# Recognizing a charged helical surface with a minibinder

The target, a HEAT repeat protein from Zetaproteobacteria (possibly a single domain of it), posed a problem of mixed chemistry. Its helices displayed aromatic and aliphatic side chains among many acidic ones. A binder had to cover the nonpolar patches while compensating nearby polar groups for the water they lost.

Target sequence: MVEEFANDEERTLFLLETLLNKNESLQLRDSAATYLGHHDSDKALKSLIECACNDHEDARLLTACGDAIAEIWDRNKNFDIDVVLAQVAIPAQLEIRGWINSK

Starting binder, 94 residues: LTLAERLAYIIFKELARLAAMKPDKAKEALKNNPLLGSIFAGALKAVKELAKTYKSPKEFLEKMNKIIEKEVKNSGIPEEDYSDFKRAFIKLVR

Here is the predicted structure of the unmutated complex.
Amino acid sequence: MVEEFANDEERTLFLLETLLNKNESLQLRDSAATYLGHHDSDKALKSLIECACNDHEDARLLTACGDAIAEIWDRNKNFDIDVVLAQVAIPAQLEIRGWINSK
Amino acid sequence: LTLAERLAYIIFKELARLAAMKPDKAKEALKNNPLLGSIFAGALKAVKELAKTYKSPKEFLEKMNKIIEKEVKNSGIPEEDYSDFKRAFIKLVR
């Protein structure tokens, strides 16, 4: 159990800043993407999809983005996952499909 | 393939499955894999201690990542599987 922030908004903003900072280490960006999956923020989802659509990002980061997107989708079911699958890079797509098939 | 290579392949495939599972299913699968379960428990214990002393959100993430890498390295999990382990860990121990 990790409680390192005063509130969910501050936690989300830190994670988003970390994810989108291309000068930040892959290890931190990867962790930030995975943690963002715990939040139902529209900003978190948009940032994860933006990163997941960038074929130039490392496959490990793309996979983490896909995992987080799938987790958010499964909790809320308030967007069309097939639309997301059509636009994200292959590592993210494979992770989302794996999530769906794990039922 | 030797017996050792077959066992390594089975363990590697299980870790990848855990990383792609929904959290509730991953928790169930982890109960059936005591080796991975003990590695997760060791990492969790160390991360709980970190949570008592962190100075900043960035420091927490940096140190948590090092704890996870240490536990995975000490367990003999191949380096190419670190990201799968880390992702599964973060997903399960919210």

All structures and binding effects described here were computed, and none was measured.

In the starting model, the binder's helix 4 lay against target F14, L28 and Y35, while helix 5 reached target D30, D67 and E95. Every mutation was made in the binder, and each mutant was built from and compared with the current lead, initially the starting design.

## A20S/K22P

With A20S/K22P in place, predicted binding rose. A20, in helix 1, had lacked a steady partner, whereas serine formed a hydrogen bond to target E95. In the following loop, proline kept lysine's contact with target W99. The new bond and a stiffer loop may both have helped, and the pair was carried forward.

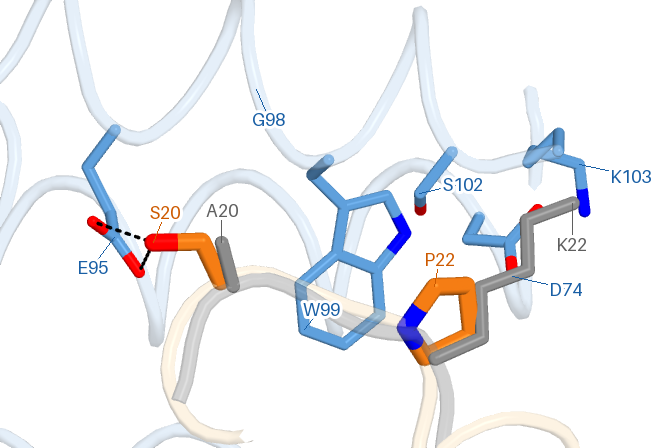
A20S/K22P near target E95 and W99, with old side chains gray, new ones orange and target residues blue. The close-ups each come from a single predicted structure, whose polar contacts are dashed; the discussion ignores those that don't recur across predictions.

## S20D/P22K

The modelled affinity of S20D/P22K appeared far lower than the current lead's, and no reliable complex emerged. S20 had bonded to target E95, and P22 had rested against target W99. Since the starting design accommodated K22, the likelier cause was aspartate facing another carboxylate.

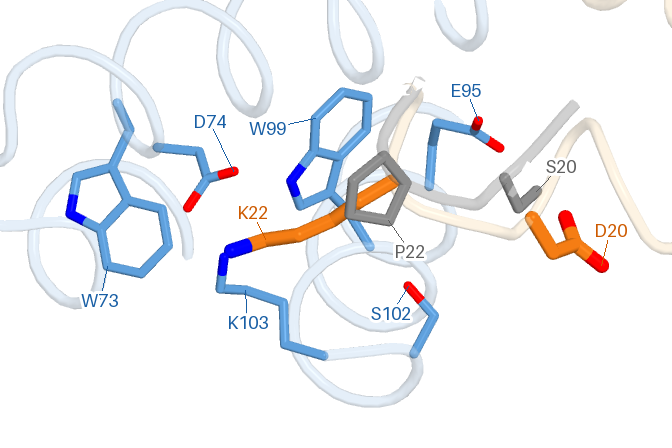
S20D/P22K laid onto the current lead's pose, near target E95 and W99.

## E62D/N65D

The E62D/N65D mutant was predicted to bind much less strongly, and its placement was uncertain. In helix 4, E62 had leaned on target L28, while N65 had hydrogen-bonded to target S31. Aspartate shortened the first side chain and replaced the second's donor amide with a charge, plausibly weakening both contacts.

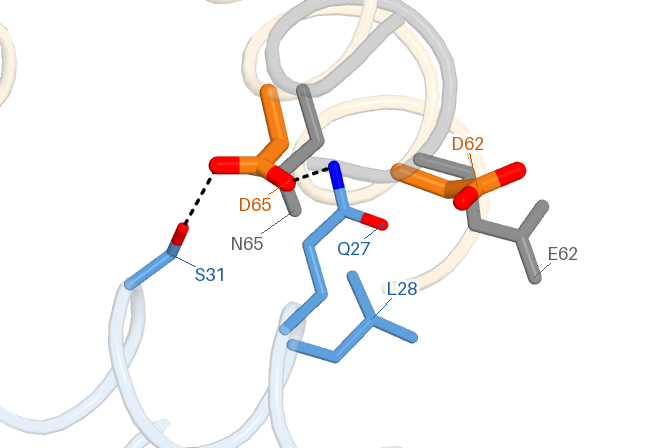
E62D/N65D beside target Q27, L28 and S31.

## L35F/M64E

Against the current lead, L35F/M64E won on predicted affinity by a wide margin. In helix 4, glutamate kept methionine's packing against target Y35 and added a hydrogen bond, suiting a ring that carries a hydroxyl. Binder position 35, in helix 3, had no steady target contact before or after, although an indirect contribution remained possible. Both mutations were kept.

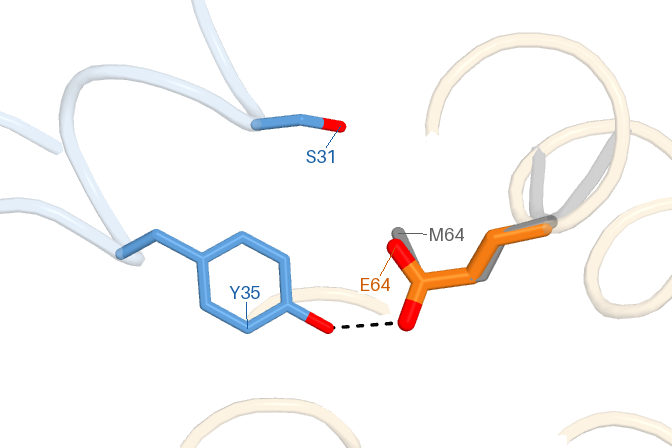
M64E beside target S31 and Y35.

## I39V/R94Q

The computed change in binding for I39V/R94Q was a large decrease. The binder's terminal R94 had touched target H38 and formed a salt bridge with target E71, despite target R75 nearby. Glutamine hydrogen-bonded to both H38 and E71 but gave up the charge pairing, which may have mattered more. Position 39, in helix 3, made no steady target contact in either form.

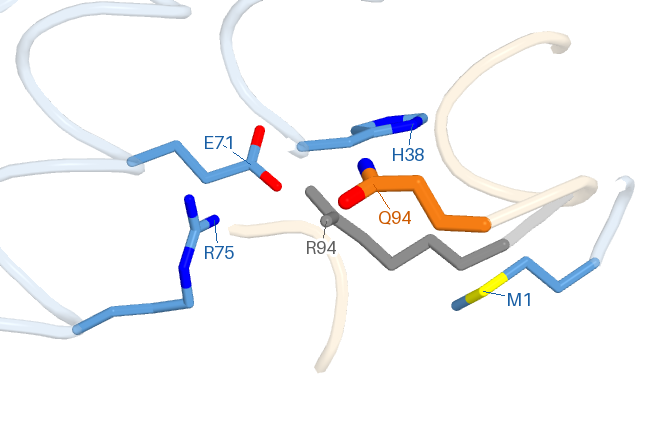
R94Q near target H38, E71 and R75.

## A46K/R94Q

The binder with A46K/R94Q was expected to bind far less avidly than the current lead, and it could not be placed reliably. A46, in helix 3, had no steady target partner. Glutamine again removed the charge that paired with target E71, a shared feature that cast suspicion on R94Q without isolating it.

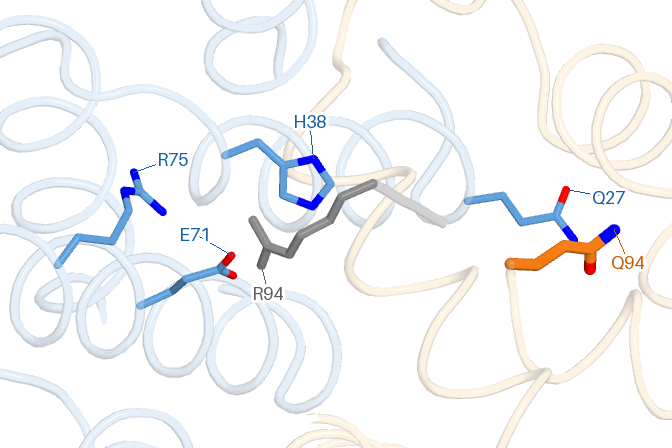
R94Q laid onto the current lead's pose, near target H38, E71 and R75.

## E62A/I90F

With E62A/I90F in place, predicted binding fell sharply, leaving no trustworthy structure. Alanine removed most of the side chain that had met target L28. I90, in helix 5, had sat against target T34 and Y35, where a phenyl ring may have been too bulky.

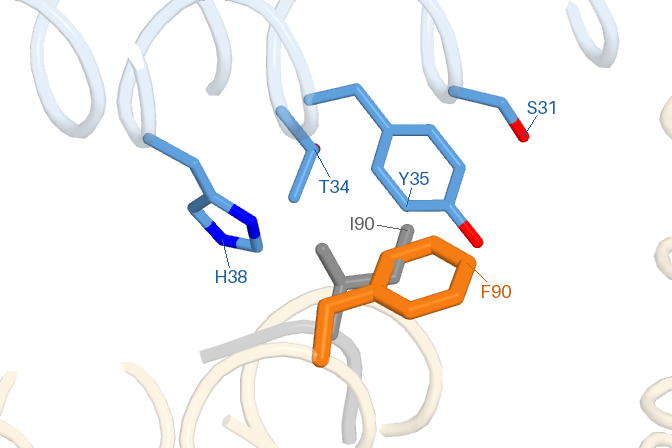
I90F among target S31, T34, Y35 and H38.

## S83D/R87E

The computed affinity of S83D/R87E seemed far below the current lead's, and its orientation was unresolved. In helix 5, S83 had touched target R60, while R87 had lain along target T63 and A64 and paired with target E95. Reversing that charge and adding another acid near target D30 probably introduced repulsion.

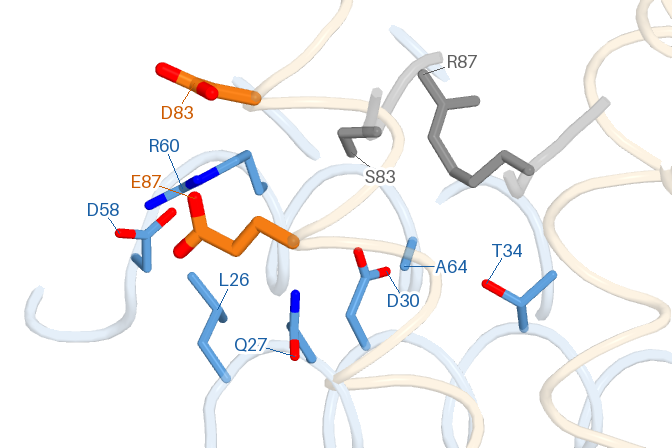
S83D/R87E laid onto the current lead's pose, near target D30, R60 and A64.

## M21Q/R94K

The M21Q/R94K mutant was predicted to bind much less strongly. Loop position 21 only grazed target W99 and S102 in either form. Lysine preserved the charge at 94 yet lost the contacts with target H38 and E71, suggesting that arginine's reach and flat guanidinium group also counted.

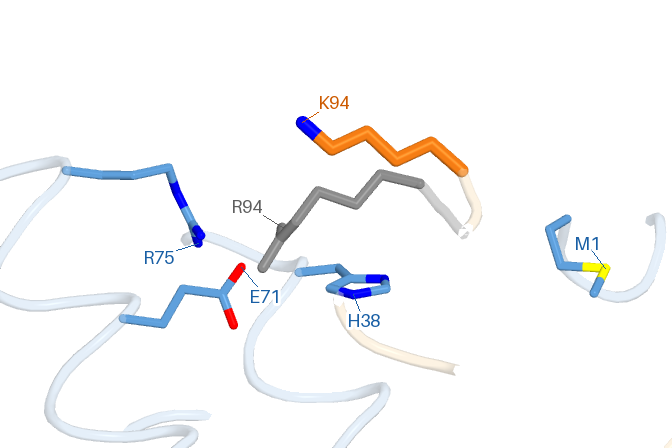
R94K near target H38, E71 and R75.

## A19N/K86H

Against the current lead, A19N/K86H lost on predicted affinity. K86, in helix 5, had formed a salt bridge with target D30 and hydrogen bonds to target S31 and the Q27 backbone. Histidine, shorter and usually neutral, merely brushed S31, which likely contributed to the loss. Position 19, in helix 1, stayed marginal, but the neighbouring S20 lost its bond to target E95.

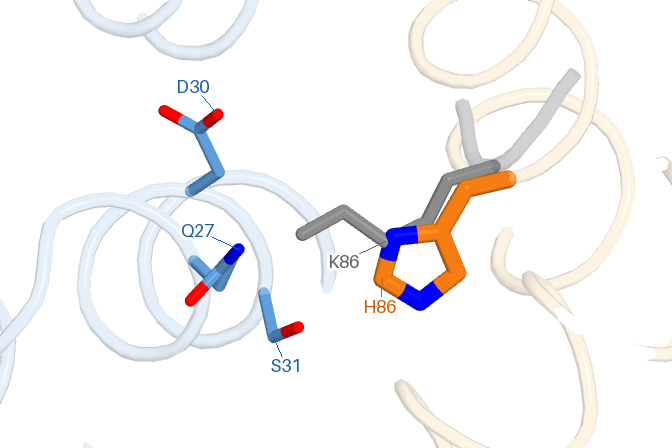
K86H beside target Q27, D30 and S31.

## Y82W/R87T

For Y82W/R87T, the computed effect was a large drop in binding, with no dependable arrangement of the chains. Y82, in helix 5, had only skimmed target Q27. Threonine offered neither the length nor the charge with which R87 had reached target E95, a plausible cause, although tryptophan's bulk could also have interfered.

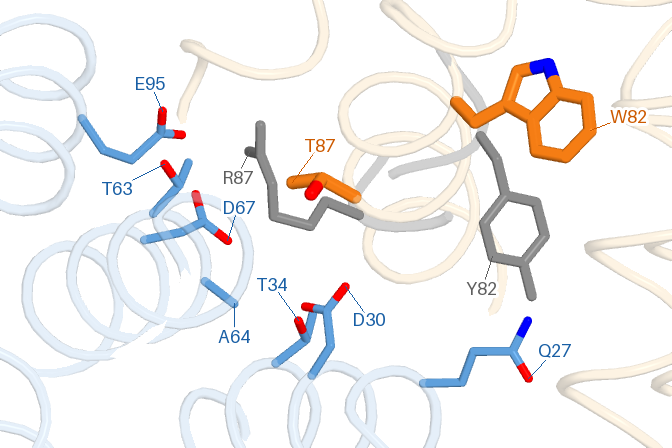
Y82W/R87T laid onto the current lead's pose, near target Q27, A64 and E95.

## P22I/N65S

The binder with P22I/N65S was expected to bind far less avidly, and its position remained in doubt. Isoleucine removed the rigid ring that had met target W99. Serine could still form hydrogen bonds but may have been too short to reach target S31 as N65 had.

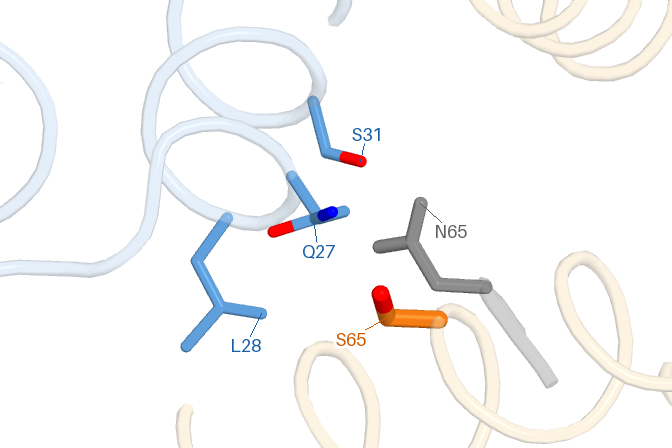
N65S near target Q27, L28 and S31.

## P23F/S83L

With P23F/S83L in place, modelled binding fell steeply. P23, in helix 2, had contacted target W99, whereas phenylalanine found no steady partner. Leucine at 83 touched target D30 as well as R60, but binder S20 and R87 lost their links to target E95, and R94 its bridge to target E71. The extra packing apparently could not offset these losses.

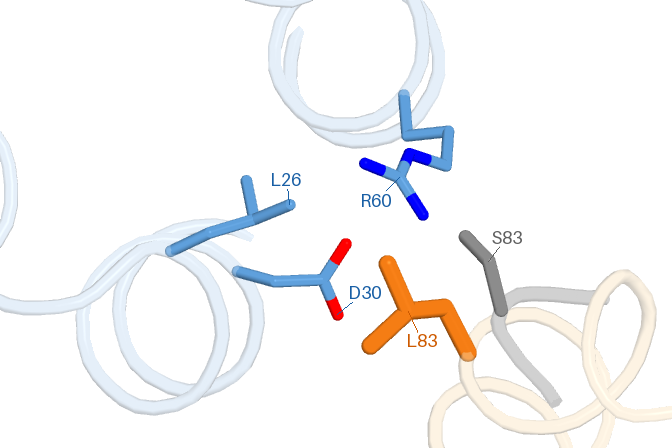
S83L near target L26, D30 and R60.

## D84T/L92I

The predicted affinity of D84T/L92I appeared higher than the current lead's. Neither helix 5 position had steady target contacts before or after, although binder Y54 regained a hydrogen bond to the target E4 backbone, seen in the starting model. Local contacts did not explain the gain. Both mutations were carried forward.

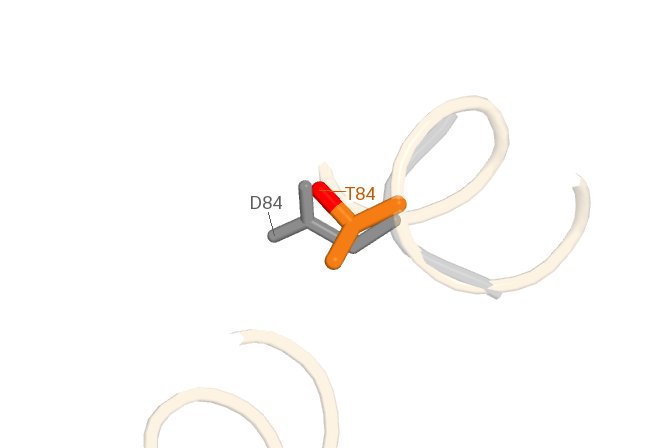
D84T, with no target residue close enough to be drawn.

## P23F/I90F

The P23F/I90F mutant was predicted to bind much less strongly and yielded no credible complex. P23 now lay only lightly against target E71 and W99, while I90 still met target T34 and Y35. Each mutation had appeared in an earlier weakened mutant, and either ring might have crowded its surroundings.

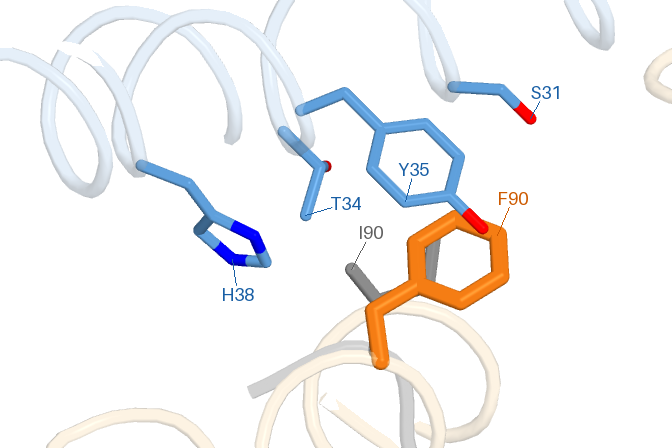
I90F among target S31, T34, Y35 and H38.

## P57Y/L61W

Against the current lead, P57Y/L61W lost heavily on predicted affinity, and its binding mode was uncertain. In helix 4, P57 had fitted against target F5 and F14, and L61 against target F14, S31 and Y35. Large aromatics probably overfilled this closely packed patch.

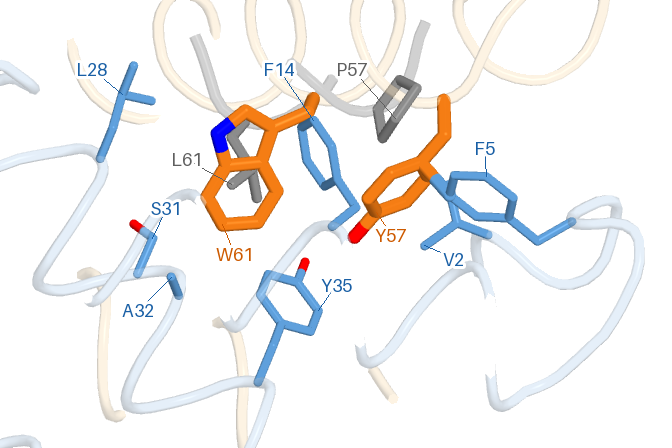
P57Y/L61W near target F5, F14, L28 and Y35.

## Y54L/E62P

The computed change for Y54L/E62P was a large decrease in binding, and the binder shifted. Loop residue Y54 had touched target E4 and bonded to its backbone, and E62 had met target L28. Neither replacement held a steady contact, and binder K58 lost target E24 and L28. Leucine lacked the hydroxyl, while proline may have distorted helix 4.

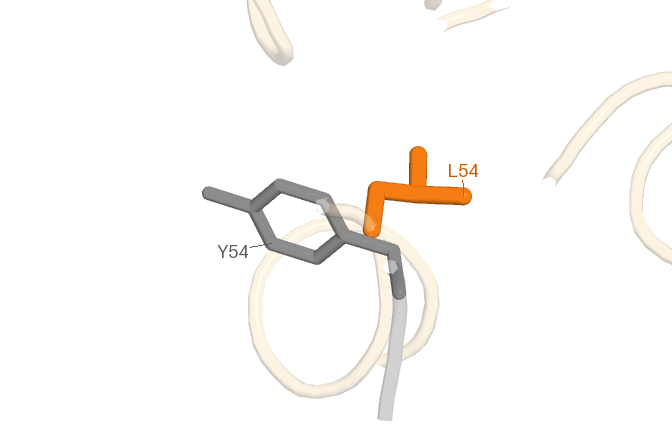
Y54L, with the old binder laid onto the new pose and no target residue close enough to be drawn.

## L61V/I90W

The binder with L61V/I90W was expected to bind far less avidly, and no convincing complex formed. L61 and I90 had both contacted target Y35. Valine may have left a gap toward target F14, while tryptophan may have crowded target T34 and Y35.

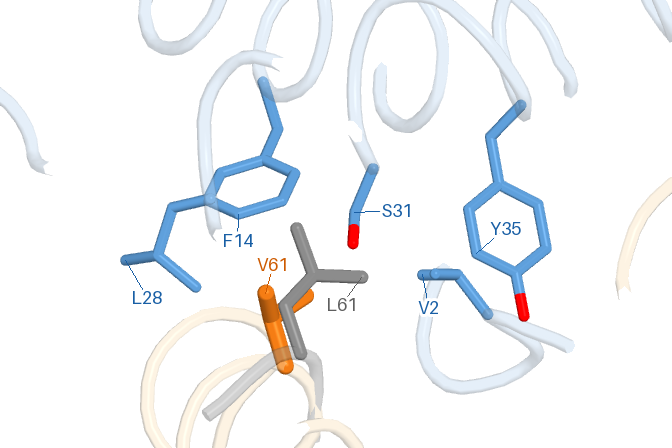
L61V laid onto the current lead's pose, near target F14, S31 and Y35.

## What the target asked of a binder

The best design combined A20S/K22P, L35F/M64E and D84T/L92I. It was predicted to bind far more strongly than the starting design, with a confidently modelled interface.

Final sequence: LTLAERLAYIIFKELARLASMPPDKAKEALKNNPFLGSIFAGALKAVKELAKTYKSPKEFLEKENKIIEKEVKNSGIPEEDYSTFKRAFIKIVR

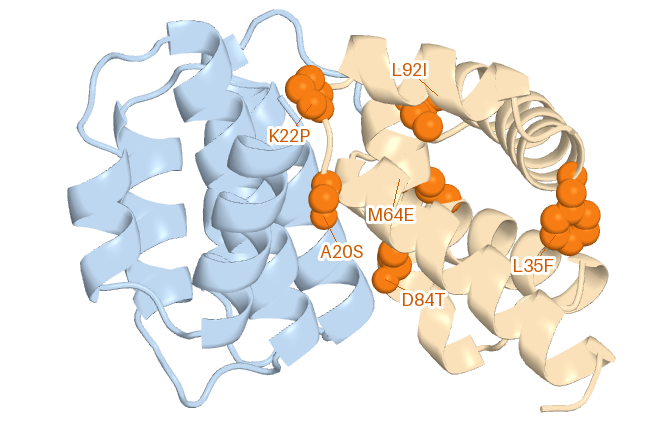
The final complex, with the target pale blue, the binder pale orange and side chains that differ from the start as orange spheres.

Because mutations came in pairs, preferences at single positions remained inferences. The predictions favored compact nonpolar side chains, binder P57, L61 and I90, against target F5, F14, T34 and Y35, with P22 against target W99. They favored long cations facing the acids: binder K86, R87 and R94 opposite target D30, E95 and E71. Well-placed hydrogen bonds completed the fit, from binder S20, Y54, E64 and N65 to target E95, the E4 backbone, Y35 and S31, respectively.

The changes to avoid, by the same predictions, were bulky aromatics at binder positions 23, 57, 61 and 90, new acids facing target carboxylates, proline at 62, and shorter replacements for binder L61, N65, K86, R87 or R94.